The target is a single-stranded DNA-binding protein from Lactobacillaceae: MINIVALTGRLTKDIELRYTANGSAVSSFTLAVNRQFTNRNGDREADFINCVIWRKAAENLAKYTHKGSLIGLDGRVQTRTYENSEGKRMYITEIVVNNFSLLEPKPKGQGDPDVTDNDLPF

The starting design is an 86-residue minibinder with three helices: SEKFRRQAIEIIREAKVALPVLVRLYRKYKKQSKSSSEAALIARMVKAAIEQNLAELEKAARQVGDPKRLRRALRIIRAVEKIIAQ

In silico complex, binder last:
């Protein structure tokens, strides 16, 4: 069954890691994805996409990025439920990240942010 | 004009992070397409997304007007076109 998504966007805040009882790293984050088209004012509107990332990929994302970092990712769509403050059952659609890429492979706060040695032809 | 040029630079950056993701997916599903019709469909869909990203990259690079950015963009485009033509 086909379930695949690829997104390019910017982190809305720094990645915050949490750990499960088994020691697995996890983070829930929001990706701001610019739309292809501009609105009537000439601005590109964004979609804010809920994402979750696990284990080594989560640790690497936190290490190499900061608020505003541009990333590409691939993953799958998943839904989960939670109960809001009024006791109402709510549904969340989120992207479970499989892989990500970034222009700046160095740890957060290190290196020149405009440096990219990944202009290589793949 | 300044806003327009800045948007074109951002589009170039978006393509540079998108293309590695899409090329990896294309190679994965192209390889699997020999034994899976679902994988063949995914590979075709990913190829179309790659082609769209290459067109946007070229348009944005020409719009910035920086010869070095354009040369680098065309090098990327040629390399990716070679990958997806196989």
């Amino acid at each position: 069954m086909i379930n695949i998504v690829a997104l390019t966007g910017r982190l809305t805040k720094d990645i915050e890691l949490r750990y499960t009882a088994n020691g697995s790293a996890v983070s829930s984050f929001t990706l701001a994805v610019n739309r292809q088209f501009t609105n009537r004012n000439g601005d590109r509107e964004a979609d804010f996409i809920n994402c979750v990332i696990w284990r080594k990929a989560a640790e690497n994302l936190a290490k190499y990025t900061h608020k505003g970092s541009l990333i590409g990712l691939d993953g799958r769509v998943q839904t989960r439920t939670y109960e809001n403050s009024e006791g109402k059952r709510m549904y969340i659609t989120e992207i479970v990240v499989n892989n990500f890429s970034l222009l700046e492979p160095k740890p957060k706060g290190q290196g020149d942010p405009d440096v990219t040695d990944n202009d290589l032809p793949f | 004009s300044e806003k327009f040029r800045r948007q074109a630079i951002e589009i170039i950056r978006e393509a540079k992070v998108a293309l590695p993701v899409l090329v990896r997916l294309y190679r994965k599903y192209k390889k699997q397409s020999k034994s899976s019709s679902e994988a063949a469909l995914i590979a075709r869909m990913v190829k179309a997304a790659i082609e769209q990203n290459l067109a946007e990259l070229e348009k944005a690079a020409r719009q910035v007007g920086d010869p070095k950015r354009l040369r680098r963009a065309l090098r990327i485009i040629r390399a990716v076109e070679k990958i997806i033509a196989q």

The site spans a set of target strands, including residues 70 to 74 and 98 to 101, together with the N-terminus, the loop around Arg44 and an aspartate-rich tail ending in Leu120, Pro121 and Phe122. All the structures and binding changes described here are computed predictions, not observations. The starting design, which has no reliable bound pose, is the first incumbent, meaning the best design so far and the one on which each step is built.

Step 1 is E56K, and all told, this variant is predicted to bind the target about as well as the incumbent. The replacement reverses a charge on the binder's second helix. With no dependable pose before or after, neither side chain can be assigned a partner on the target. The incumbent stays.

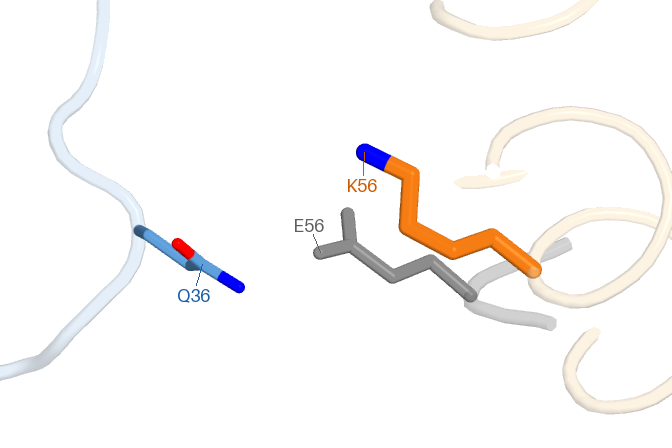
E56K is shown with target Gln36, with the old side chain in gray, the new one in orange and target residues in blue, as in every close-up. Here and below, any dashes link polar atoms that lie close in one sampled model; a bond that most other predictions lack is treated as absent in the text.

Step 2 is E14D+E56P, and here predicted binding goes down. The pair shortens an acidic side chain on helix 1 and puts proline, which lacks a backbone amide hydrogen, into helix 2. A disturbed helix is a plausible cost, but the pose remains uncertain and the two effects cannot be separated.

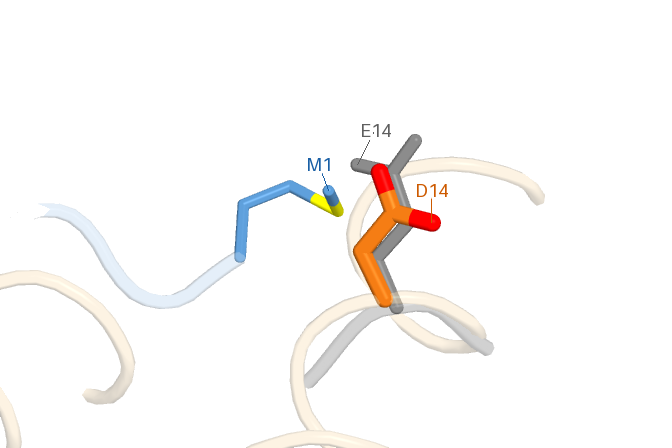
E14D is shown with target Met1, the old binder laid onto the new pose.

In step 3, relative to the incumbent, E38A does little to alter the predicted association with the target. Alanine removes a negative charge from helix 2 while suiting the helix well. The binder still has no settled placement, so this says little about what Glu38 could do in a defined interface.

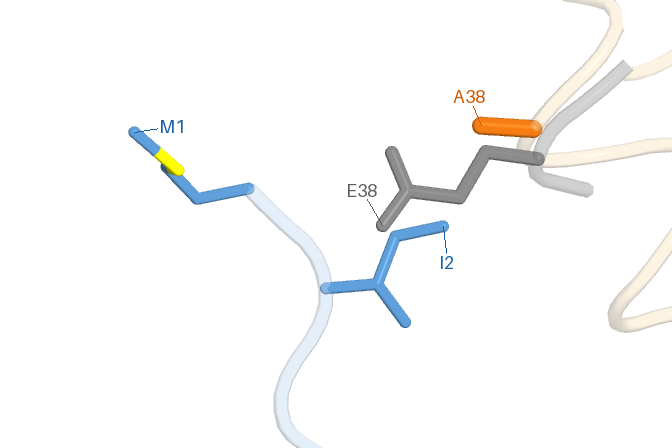
E38A is shown with target Met1 and Ile2.

If E38K+A79P is engineered into the binder, as in step 4, the target is expected to find it a looser partner. Lysine reverses the charge at position 38, and proline may kink helix 3. Either could be responsible, with no trustworthy contacts to decide between them, and both are dropped.

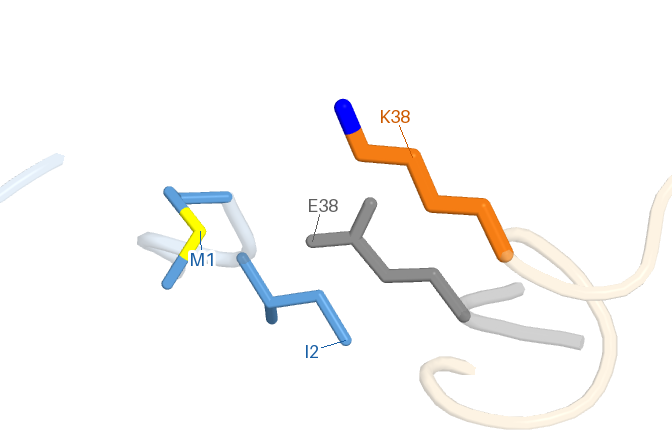
E38K is shown with target Met1 and Ile2.

Step 5, A18Q, gives a worse binder in the prediction. A methyl group on helix 1 becomes a longer, polar side chain. The position may have little room, although neither version is placed firmly enough to show that.

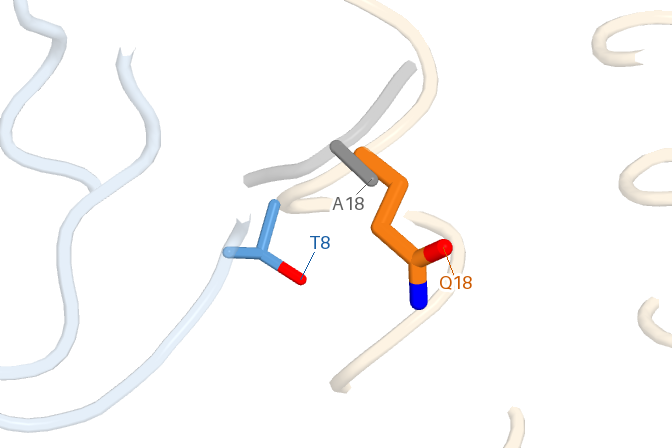
A18Q is shown with target Thr8.

Step 6 is L19F, and on balance the variant is modelled to bind much as the incumbent does. Position 19 on helix 1 stays hydrophobic but gains an aromatic ring. The extra surface brings no definite pose, and the leucine is kept.

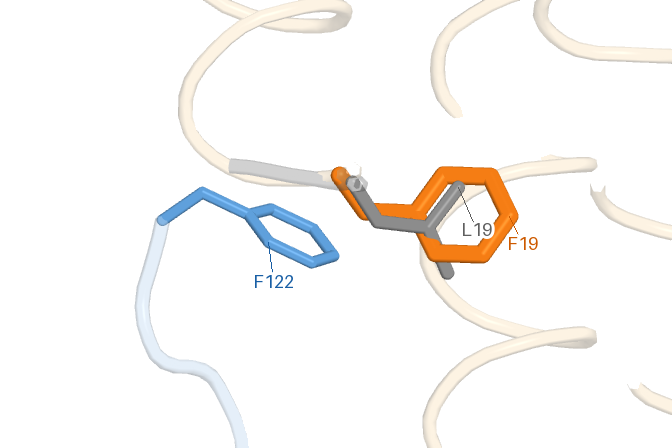
L19F is shown with target Phe122.

With L25R+E38Y, in step 7, computed binding falls. Helix 1 trades a hydrophobic side chain for a charged one, while helix 2 trades an acid for an aromatic ring. Losing the leucine could remove useful packing, but the uncertain poses do not explain the result, and neither replacement is tested alone.

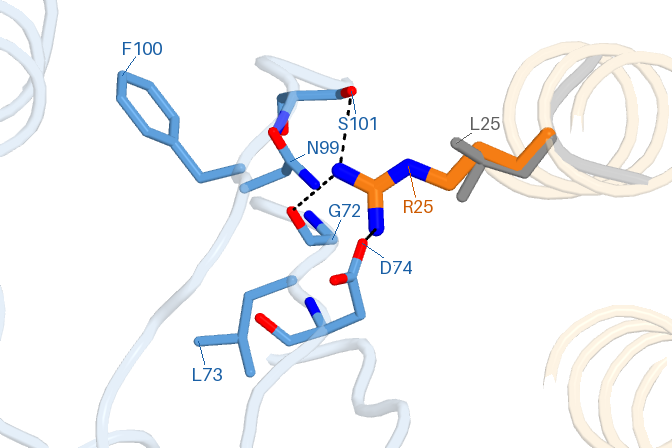
L25R is shown with target Gly72, Leu73, Asp74 and Asn99 to Ser101, the old binder laid onto the new pose.

In step 8, E56D leaves the predicted association essentially where the incumbent has it. Aspartate keeps the charge on a shorter side chain, and the pose is still unresolved. Taken with the lysine of step 1, this suggests that charge at binder position 56 matters little in the starting design.

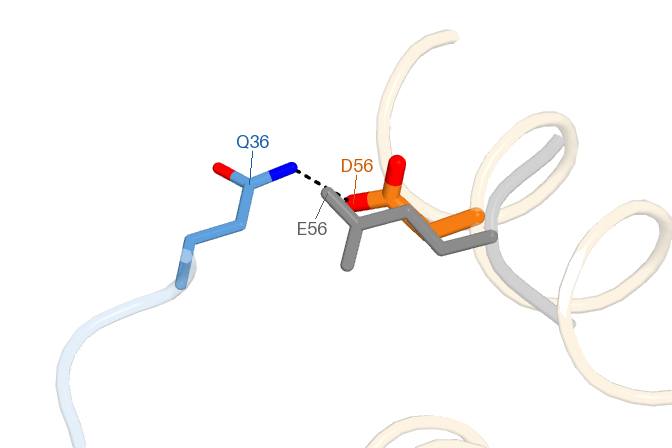
E56D is shown with target Gln36.

Given A18K, in step 9, the target is expected to find the binder a looser partner. Lysine, like glutamine, is much longer and more polar than alanine. The two results are consistent with a preference for a small, nonpolar residue here, though there are no reliable contacts to confirm it.

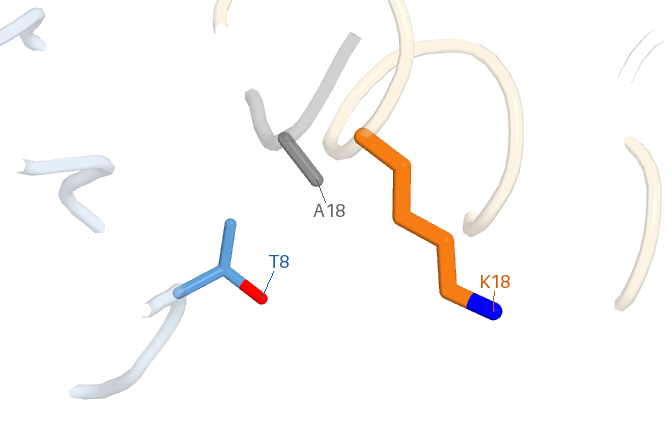
A18K is shown with target Thr8.

Step 10, L22M+Q52Y, yields a weaker predicted binder. Methionine makes a hydrophobic side chain on helix 1 more flexible, and tyrosine adds bulk to helix 2. The placement on the target is too uncertain to explain the loss, and the starting design remains the incumbent.

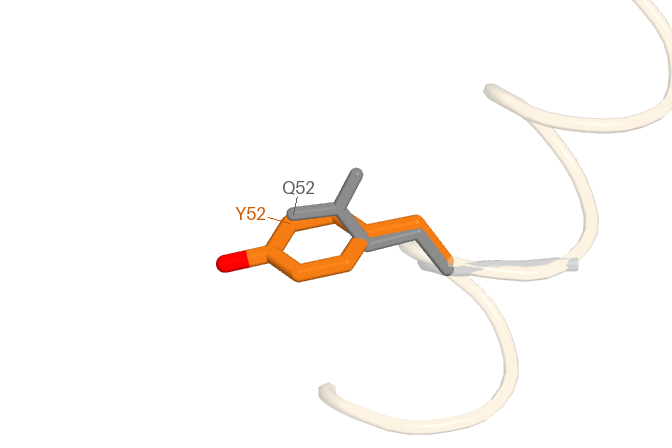
Q52Y is shown with the old binder laid onto the new pose and no target residue close enough to draw.

Step 11 is I11Y+A18P, and overall this variant is computed to bind more weakly. Both replacements lie on helix 1, where one adds a large ring and the other probably interrupts backbone hydrogen bonding. The result fits a preference for Ala18, but with no firm pose and two changes at once, the tyrosine could also be the cause.

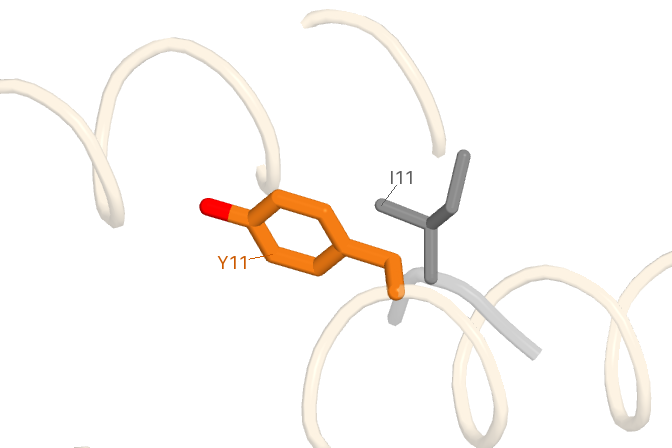
I11Y is shown with the old binder laid onto the new pose and no target residue close enough to draw.

With E10D, in step 12, predicted binding stays roughly put. The carboxylate on helix 1 moves one methylene closer to the backbone. Neither design adopts a clear pose, so there is no identifiable contact for the shortening to affect, and Glu10 stays.

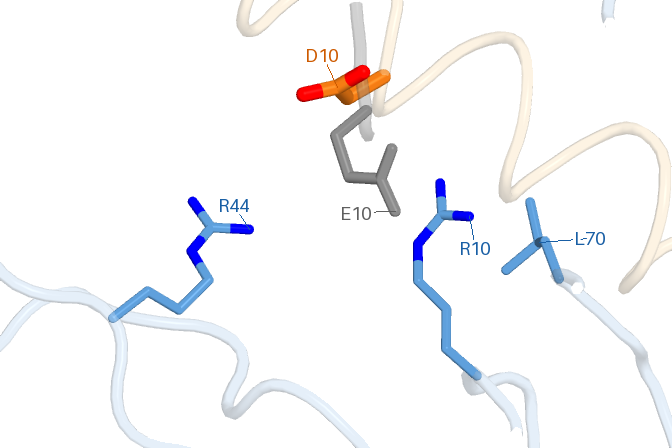
E10D is shown with target Arg10, Arg44 and Leu70.

In step 13, R75K makes no real difference to the modelled association relative to the incumbent. Helix 3 keeps its positive charge, carried by an amine in place of a guanidinium group. The binding mode stays undefined and the replacement is not kept.

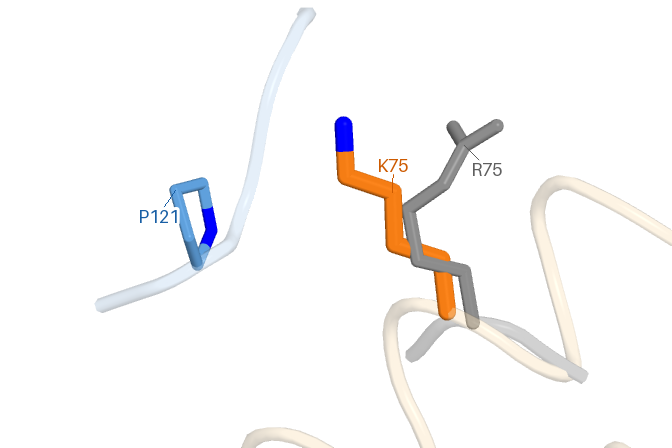
R75K is shown with target Pro121.

If P20L is built into the binder, as in step 14, the target is predicted to find it a far tighter partner. With Pro20 in the middle of helix 1, the design has no dependable pose. With Leu20 it has one, and the new side chain rests against target Ser101, Leu103, Leu120 and Pro121.

Two effects probably combine. Leucine restores the backbone hydrogen bond that proline cannot donate, allowing a more regular helix. It also offers a branched, nonpolar side chain to a largely hydrophobic patch where the target's tail meets the end of a strand. The P20L variant becomes the incumbent.

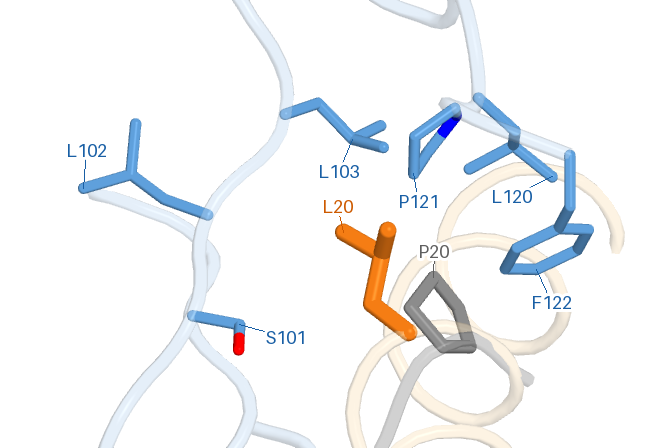
P20L is shown with target Ser101, Leu102, Leu103, Leu120, Pro121 and Phe122.

Step 15 applies E10D to this incumbent, and the prediction is a worse binder. The binder's Glu10 forms a salt bridge with target Arg10, whereas Asp10 only grazes target Arg10 and Arg44. Aspartate seems too short to hold the pairing, and a new hydrogen bond from binder Gln52 to target Gln36 does not make up the loss.

The same replacement is neutral in step 12, presumably because that design has no established salt bridge to lose. Tolerance in a poorly placed binder need not carry over to a well-placed one.

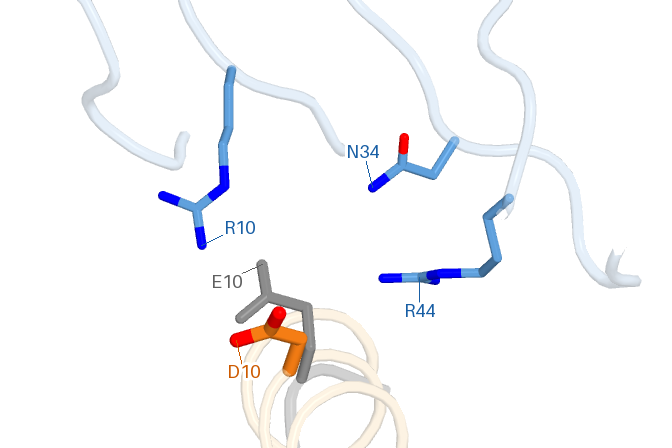
E10D is shown with target Arg10, Asn34 and Arg44.

Step 16 is E14D alone, and all told, the variant is predicted to bind far more weakly. The binder's Glu14 lies against target Thr8, hydrogen-bonds to Asn34 and forms a salt bridge with Arg44. With Asp14, the whole binder loses its reliable pose. The charge is the same, so glutamate's reach is the likely requirement, perhaps along with its greater preference for helices. This also fits the loss in step 2, and Glu14 is retained.

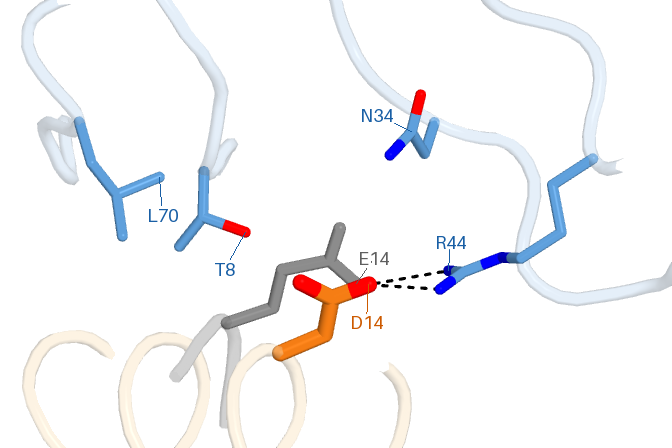
E14D is shown with target Thr8, Asn34, Arg44 and Leu70.

With Y26W+I76E, in step 17, predicted binding goes up. Position 26 on helix 1 makes no lasting target contact as either tyrosine or tryptophan. On helix 3, Ile76 packs against target Leu120, and Glu76 keeps that packing while adding a hydrogen bond to the Leu120 backbone, despite lying near the like charge of target Asp119.

The binder also takes hold of more of the tail. Its Arg13 gains a salt bridge with target Asp117, and its Lys16 gains a hydrogen bond to the backbone of target Asn118. Binder Leu20 now touches target Phe122, while Leu19 loses that contact. These additions plausibly outweigh the repulsion, but an indirect contribution from Trp26 cannot be excluded. Both replacements pass into the new incumbent.

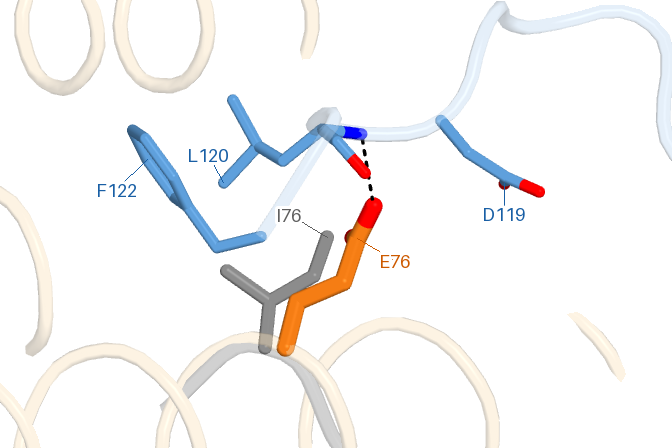
I76E is shown with target Asp119, Leu120 and Phe122.

In step 18, relative to that incumbent, E76L weakens the predicted association with the target. Leucine removes the repulsion from target Asp119 and packs against Leu120 and Phe122, but its side chain cannot form the hydrogen bond to the tail's backbone. The binder's Arg13 salt bridge and Lys16 hydrogen bond also disappear, and its Leu19 shifts from target Leu120 to Phe122.

Because Trp26 is present in both designs, this comparison isolates position 76. Those polar contacts are missing with both isoleucine and leucine, which suggests that glutamate helps hold the tail where helix 1 can reach it. Glu76 stays.

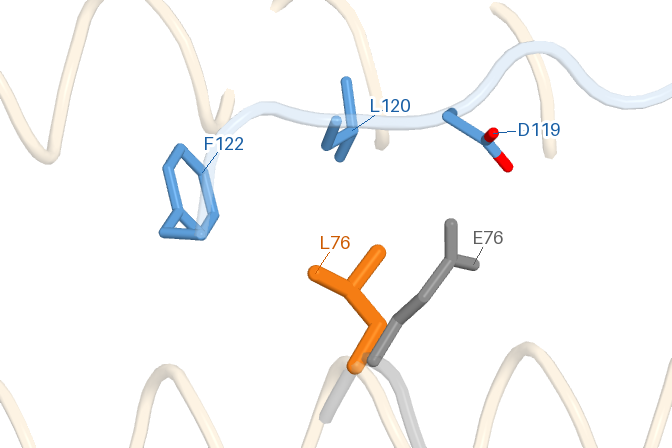
E76L is shown with target Asp119, Leu120 and Phe122.

The best design overall is P20L+Y26W+I76E, which has a confidently modelled interface and is predicted to bind far better than the start: SEKFRRQAIEIIREAKVALLVLVRLWRKYKKQSKSSSEAALIARMVKAAIEQNLAELEKAARQVGDPKRLRRALREIRAVEKIIAQ

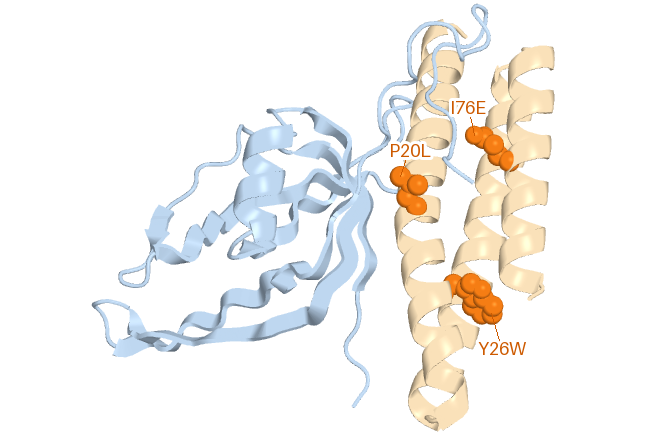
The final complex is shown with the target in pale blue, the binder in pale orange and the side chains that differ from the start as orange spheres.

For this target, the predictions favor an unbroken first helix with a hydrophobic center. Leucine at binder position 20 brings the largest gain and sits against target Ser101, Leu103 and the Leu120 to Phe122 tip. Beside it, binder Val17, Val21 and Leu25 cover the strand residues 70 to 74, while Val23, Val80 and Ile83 gather around target Phe122. On helix 2, Leu41 and Ile42 meet target Ile2. These supporting roles are read from the modelled structure and are not tested singly.

Around that center, the predictions favor charged side chains with enough reach. Binder positions 10 and 14 do best with glutamate, paired with target Arg10 and Arg44 respectively, and binder Arg24 pairs with target Asp74. The acidic tail is met by binder Arg13, Lys68, Arg69 and Arg72, yet position 76 does better with a glutamate that hydrogen-bonds to the tail's backbone than with a purely hydrophobic leucine.

The changes the predictions disfavor are proline within the helices, most clearly at position 20, aspartate in place of Glu10 or Glu14, and, on evidence from the uncertainly placed starting design, a long polar side chain in place of Ala18.